# A minibinder interface on Enhancer of rudimentary homolog

The target was Enhancer of rudimentary homolog from Cyanidiaceae, possibly a single domain of it. Its binding site consisted mainly of β-strands bearing aromatic, aliphatic and charged side chains.

Target sequence: MTHTVLLLQTGASKNTRTYFDYESTPEMVEGVCRLYEQGVRLAQPGQTHIEYDVADLYRFVDQLPDCGVLTYDTEARMYRPHNKQWLKEQCYRHLKAKAK

Starting minibinder, 93 residues: PLRPIEEELEEDEDGRPYVKIPEPSIAIVYFGDNVPAAFPRDAADASFSLESDGETLDGRKFEEDGDVYVKLNYPLDEKLDVDIDVVELPEEQ

Co-folded model of the target and the binder:
């Protein structure tokens, strides 16, 4: 279990930064999926099923003005920072594991 | 989502920016387009140095009299792209 913090900037201003925490990195990726799905539902009200693939998530992440991830290292008692490319890889791994 | 604890940095008498890290929270230091540095309250005291576009941001995380801080070594130059967020973490129970 690796406590994971998602850092999102949704607008051009730094005051649009938002932080989410999760008990694990897989749960963080599920959180990203839910954020993407929420945006789609707001754009298409009444839709009950949303189908998408990893390319849709990559596009969602790439459109954010800024984002990052912090993962807690219990031995060092420090959060390790990760960039957007790392986040995309976690999304890929998570969706790939679910497709099996 | 996590709750931010104050958006503005304080300054000492020499103009050096600092923030207090209350329990339970994490200080997140942004410099340029780098990934941020992150300091939870219980991290070991340390100096840090971030580099962006040939500029350097130096600071330290430390404990003093039971309070924990992140402090930059120099006053902020307006041309430096620096930001420090303090964000409340959920309590473990």
């Amino acid at each position: 279990m690796t406590h994971t913090v998602l850092l999102l900037q949704t607008g051009a201003s730094k005051n649009t930064r938002t932080y989410f925490d999760y008990e694990s990195t897989p749960e963080m990726v599920e959180g990203v999926c839910r954020l993407y799905e929420q945006g789609v539902r707001l754009a298409q009200p009444g839709q009950t099923h949303i189908e998408y693939d990893v390319a849709d998530l990559y596009r969602f992440v790439d459109q954010l003005p800024d984002c990052g991830v912090l993962t807690y290292d219990t031995e060092a008692r420090m959060y390790r920072p990760h960039n957007k490319q790392w986040l995309k890889e976690q999304c890929y791994r998570h969706l790939k594991a679910k497709a099996k | 989502p996590l709750r931010p604890i104050e958006e503005e940095l304080e300054e000492d008498e020499d103009g050096r920016p600092y923030v207090k890290i209350p329990e339970p929270s994490i200080a997140i230091v942004y410099f340029g387009d780098n990934v941020p540095a992150a300091f939870p309250r219980d991290a070991a005291d340390a100096s840090f140095s971030l580099e962006s576009d040939g500029e350097t941001l130096d600071g330290r995380k430390f404990e003093e009299d039971g309070d924990v801080y992140v402090k930059l070594n120099y006053p902020l130059d307006e041309k430096l792209d620096v930001d420090i967020d303090v964000v409340e973490l959920p309590e473990e129970q």

All structures and outcomes described here were computed, and none was tested experimentally.

In the starting model, binder L2, I28, Y30, D85 and V87 gathered around target Y19. Binder D81 formed a salt bridge with target K14, as did binder D83 and D85 with target R17. Binder strand 4 and the following loop lay against target L70, M78, Y79 and P81. Each step altered the parent sequence, meaning the best design up to that point.

## The binder's loops and strand 3

Introducing P1R and P40N into the binder increased its predicted affinity. Binder R1 kept proline's contact with target F20 and also reached target T18. Binder N40 stayed against target Y79 but exchanged packing on target M78 for a hydrogen bond to the backbone of target R77, which a proline side chain cannot make. Either swap could have helped, and both were carried forward.

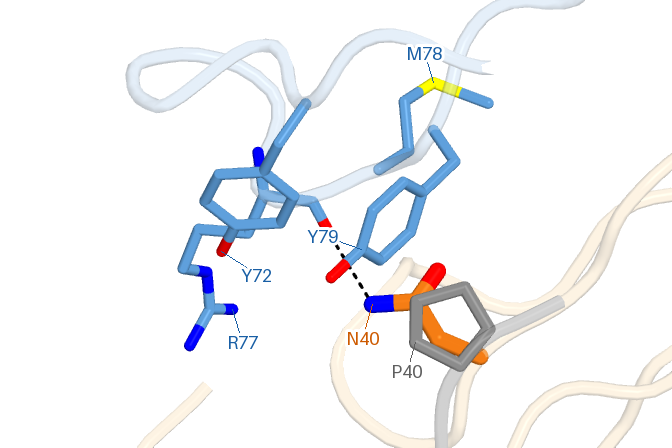
P40N beside target Y72, R77, M78 and Y79, with the old side chain gray, the new one orange and target residues blue. Only one of the repeated predictions is pictured each time, with dashes for its possible hydrogen bonds; the text goes by what most predictions agree on, which may be fewer bonds.

Versus the parent sequence, the variant with R1I, Y30F, D85N and Q93P was predicted to bind far worse. It could not be placed reliably on the target. Binder Y30 and D85 had both hydrogen-bonded to target Y19, so removing a hydroxyl and a charge there may have contributed.

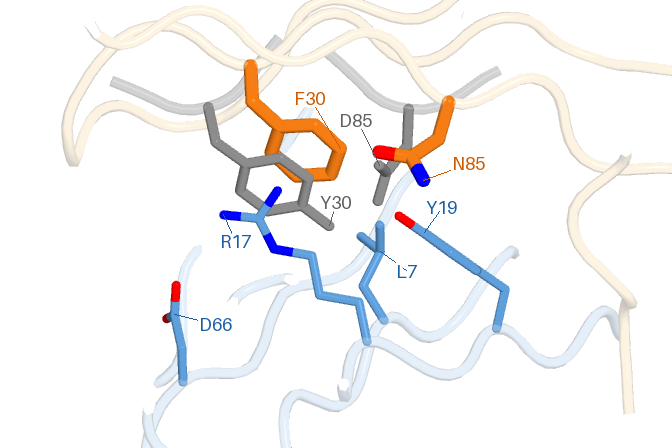
Y30F and D85N beside target L7, R17, Y19 and D66.

The sequence containing I28R and Q93M was modelled as binding much more loosely, again without a dependable arrangement of the complex. Binder I28 had rested against target Y19, whereas binder Q93 had no lasting contact. A long, charged side chain in a nonpolar packing position was therefore the likelier cause.

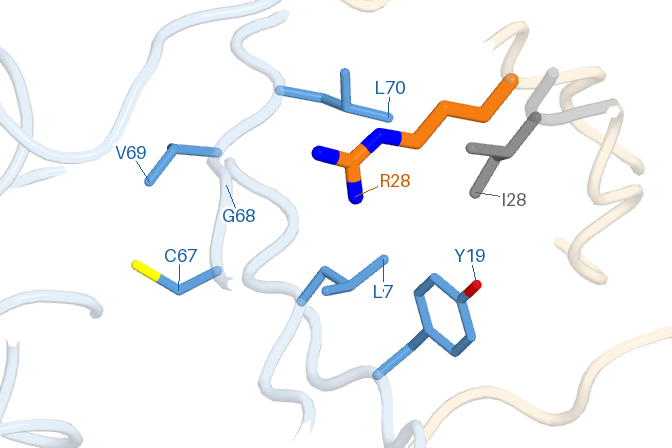
I28R among target L7, Y19, G68 and L70.

## Strand 4 and its neighbors

The step combining R1Q, N34G, P36F and A43N was flagged in the predictions as probably tighter than the parent sequence. Where binder P36 had touched target L7, phenylalanine also covered target G68, V69, L70, P81 and H82. A broad ring plausibly suited this largely nonpolar patch, where glycine left room. Binder Q1 hydrogen-bonded to target T18, binder G34 grazed target D66, and binder N43 leaned on target M78, so the credit could not be assigned to one swap. All four were retained.

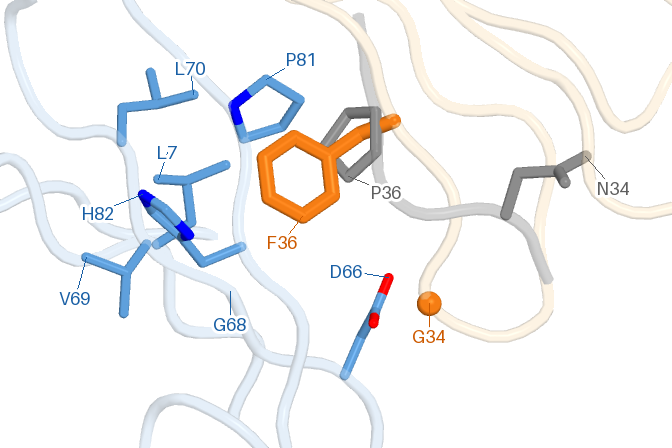
P36F and N34G beside target L7, D66, G68, L70 and P81.

With Y30L and F36P, the binder's predicted grip loosened. Proline touched only target P81 within the patch that the ring had covered. Binder L30 still met target R17 but, lacking a hydroxyl, lost the hydrogen bond to target Y19. Either loss could explain the decline.

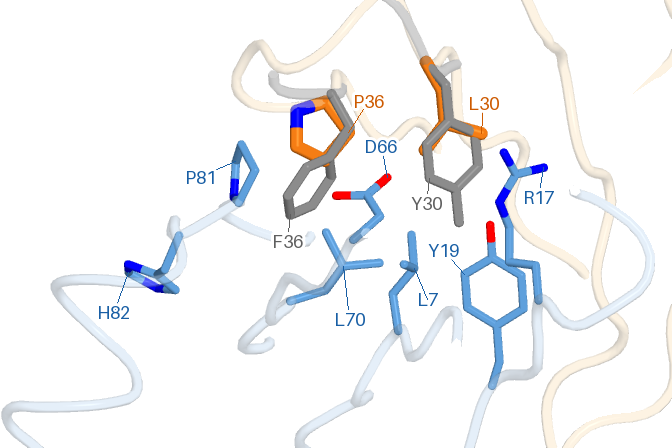
F36P and Y30L beside target L7, R17, Y19, L70 and P81.

## The strands facing target R17, Y19 and Y79

Introducing F48V and D85I sharply decreased the computed affinity. Binder V48 no longer reached target M78 or P81. Isoleucine at binder position 85 still lay against target Y19 but could neither hydrogen-bond to it nor form the salt bridge to target R17 seen in the parent sequence. The backbone hydrogen bond between binder L2 and target Y19 also disappeared, suggesting a wider disturbance.

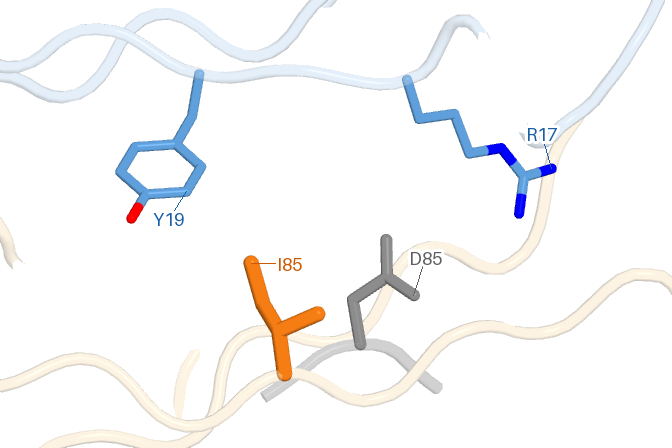
D85I beside target R17 and Y19.

Relative to the parent sequence, Y30D with F36Y was expected to bind worse. Binder D30 gained salt bridges to target K14 and R17, but lost target Y19 and sat near the like charge of target D66. Binder Y36 hydrogen-bonded to target R17 and D66, keeping only target L7 from its former patch. The new polar bonds apparently did not repay the lost packing and possible repulsion.

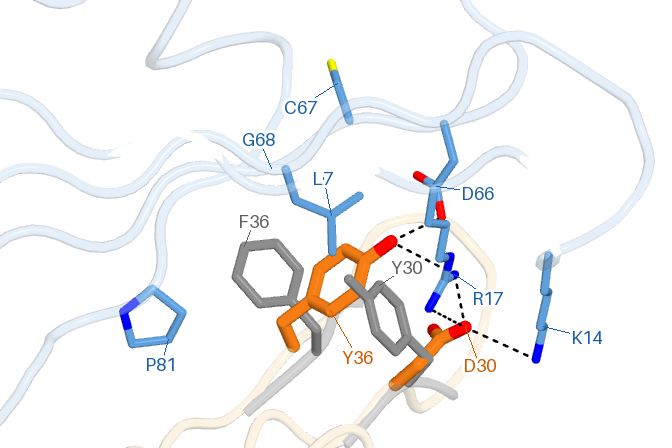
F36Y and Y30D beside target L7, K14, R17 and D66.

The sequence containing I26L and A46R was predicted to bind more tightly and became the parent sequence. Binder L26 rested on target Y79 as isoleucine had, and binder R46, like alanine, only brushed target M78. These contacts did not explain the gain, although elsewhere binder P4 met target Y19 and binder D81 paired with target K14.

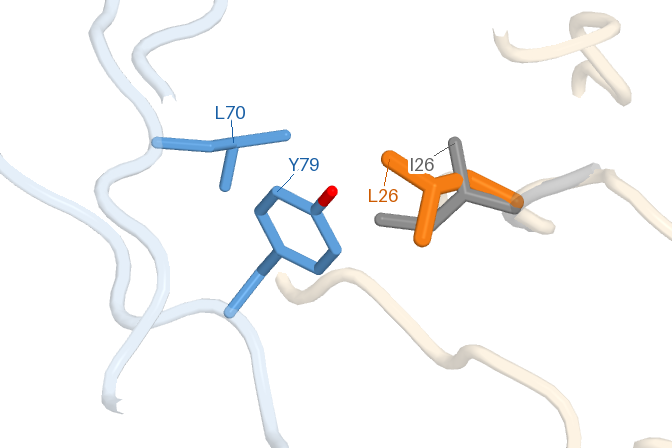
I26L beside target L70 and Y79.

The pairing of Y30V and D85Y emerged from the modelling as probably far looser than the parent sequence. The short valine scarcely reached target R17, against which tyrosine had lain. Binder Y85 replaced the salt bridge to that arginine with packing and a hydrogen bond, and lost the bond to target Y19. A bulky neutral residue seemed a poor substitute for a compact carboxylate.

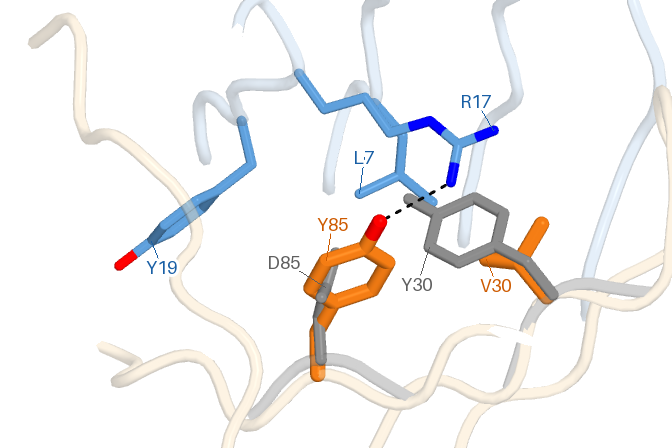
D85Y and Y30V beside target L7, R17 and Y19.

The modelled grip of the Y30W and F36D variant loosened. Tryptophan extended beyond target R17 to target L7, Y19 and D66, hydrogen-bonding to the tyrosine. Binder D36, however, kept only a glancing contact with target P81. Uncovering the nonpolar patch probably outweighed anything the larger ring added.

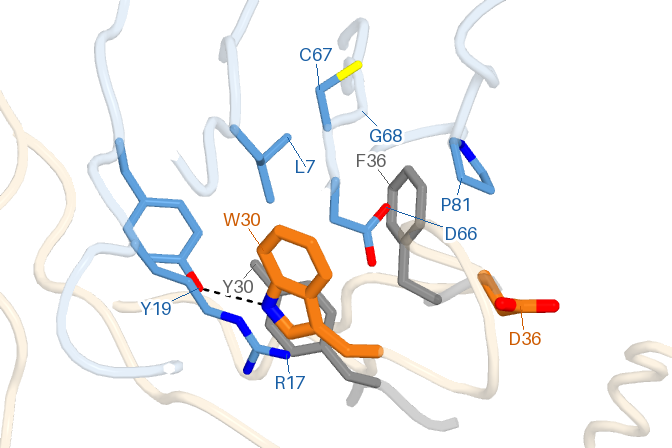
Y30W and F36D beside target L7, R17, Y19, D66 and P81.

Introducing L26Y and D85I greatly decreased the predicted affinity, and the binder shifted on the target. Binder Y26 kept target Y79 and added packing and a hydrogen bond with target Y72. Binder I85 again offered only nonpolar contact with target Y19 in place of aspartate's salt bridge and hydrogen bond, making it the stronger suspect.

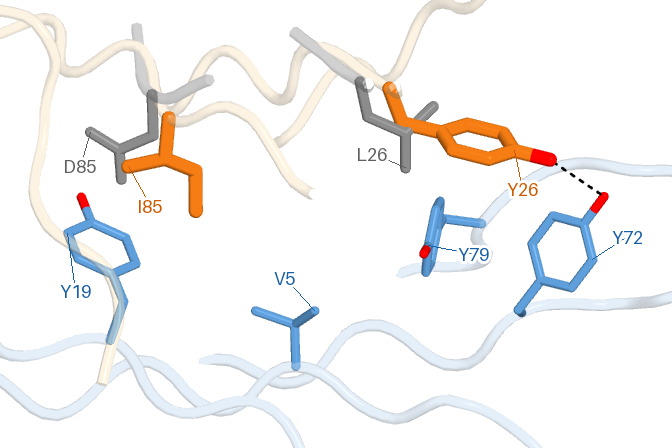
L26Y and D85I beside target V5, Y19, Y72 and Y79, with the old binder laid onto the new pose.

## The flanking loops and adjoining strands

Versus the parent sequence, the combination of P4E, I28L, N40Q and R46Y was computed to bind far worse. No trustworthy complex emerged, leaving the cause unresolved. Previously, binder P4 and I28 had touched target Y19, binder N40 had bonded to the backbone of target R77, and binder R46 had skimmed target M78. Even conservative changes in branching or length can upset such contacts.

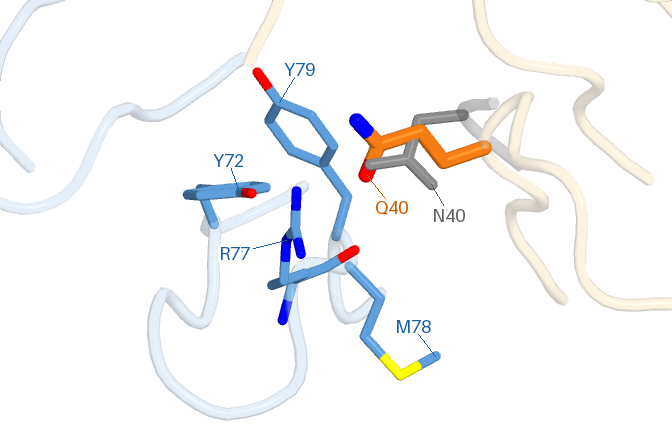
N40Q beside target Y72, R77, M78 and Y79.

The sequence containing D85A and V87L was predicted to bind much more loosely. Leucine preserved valine's contact with target Y19, but alanine lost both the hydrogen bond to that residue and the salt bridge to target R17. Binder Q1 and L2 also lost their hydrogen bonds. Since alanine is small, crowding alone seemed unlikely to explain the declines involving binder position 85.

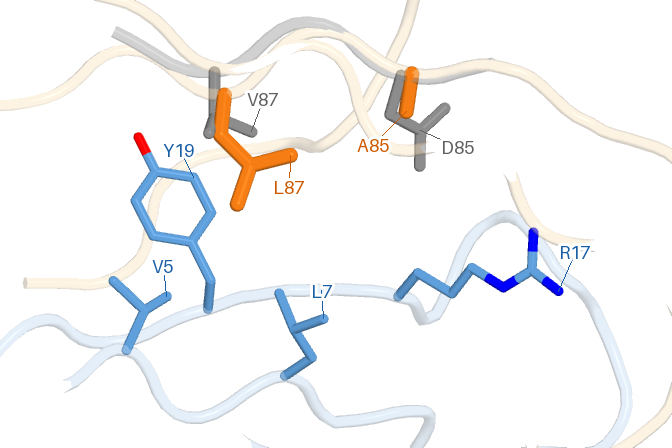
V87L and D85A beside target V5, L7, R17 and Y19.

The predictions marked the step with Y30G, D42N, D85S and V87T as probably far looser than the parent sequence. Binder N42 and T87 preserved contact with target R77 and Y19, respectively. Serine kept the hydrogen bond to target Y19, but target R17 lost both its salt bridge to that position and its packing against binder Y30. The hydrogen bond alone thus appeared insufficient.

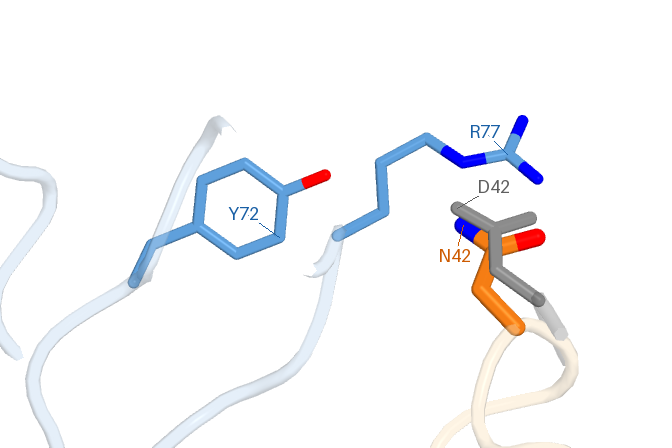
D42N beside target Y72 and R77.

With Q1R and F36N, the computed grip on the target loosened. Arginine reproduced glutamine's contacts with target T18 and F20, whereas asparagine gave up target L7, G68 and L70 and hardly reached target P81. This pointed to the missing ring, with even an uncharged polar replacement fitting poorly.

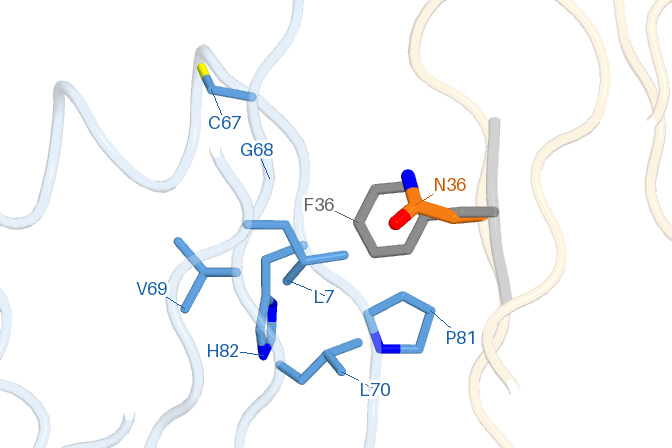
F36N beside target L7, G68, L70 and P81.

Introducing L2M, F36M, V87L and P90R markedly decreased the expected affinity. Binder M2 kept the backbone bond to target Y19, and binder L87 still lay against that residue. Binder M36, however, retained only target L7, and binder R90 lost proline's contact with target D21 without forming a salt bridge. A flexible chain may have been no match for a flat ring, although no swap was isolated.

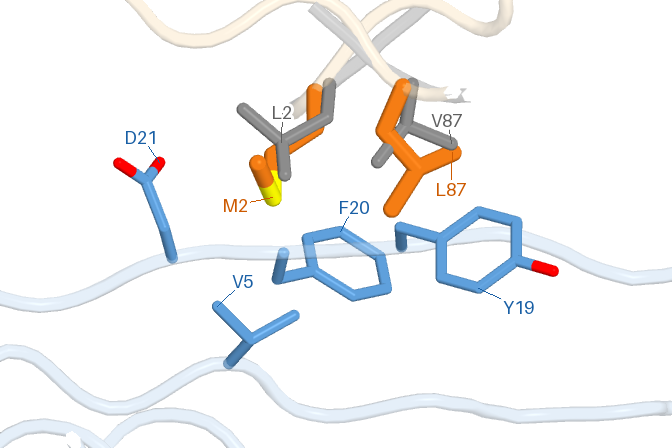
L2M and V87L beside target V5, Y19, F20 and D21.

## The interface as a whole

The best design came from the I26L and A46R step and was predicted to bind far better than the start, with a confidently modelled interface. Altogether it carried P1Q, I26L, N34G, P36F, P40N, A43N and A46R.

Final sequence: QLRPIEEELEEDEDGRPYVKIPEPSLAIVYFGDGVFAAFNRDNADRSFSLESDGETLDGRKFEEDGDVYVKLNYPLDEKLDVDIDVVELPEEQ

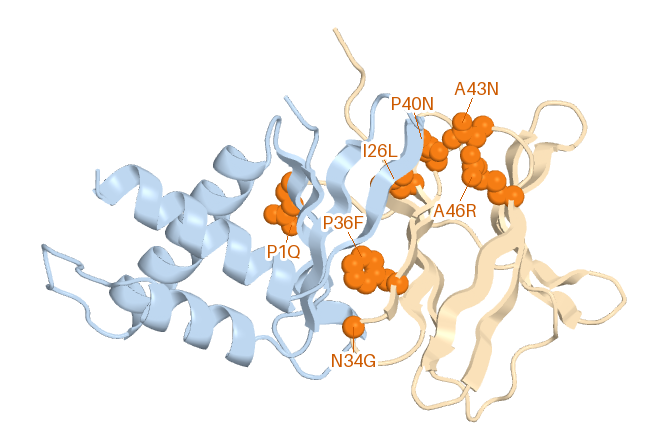
The final complex, with the target pale blue, the binder pale orange and side chains differing from the start as orange spheres.

Because swaps always came in groups, the preferences at individual positions remained inferences. The predictions most consistently favored aspartate at binder position 85, linking target R17 and Y19, and phenylalanine at binder position 36, covering target L7, G68, L70 and P81. Binder Y30 was also retained, but had only been replaced alongside one of these two.

Around them, the favored design placed acidic binder residues 81 and 83 against target K14 and R17, aliphatic binder residues 2, 28 and 87 against target Y19, and binder L26 against target Y79. At the edges, amide side chains suited binder positions 1, 40 and 43, which hydrogen-bonded to target T18 and the backbone of target A76 and R77.

The predictions disfavored neutral replacements for binder D85, smaller or more polar replacements for binder F36, and arginine in place of binder I28. Extra contacts elsewhere never compensated in a design that gave up either the aspartate or the phenylalanine.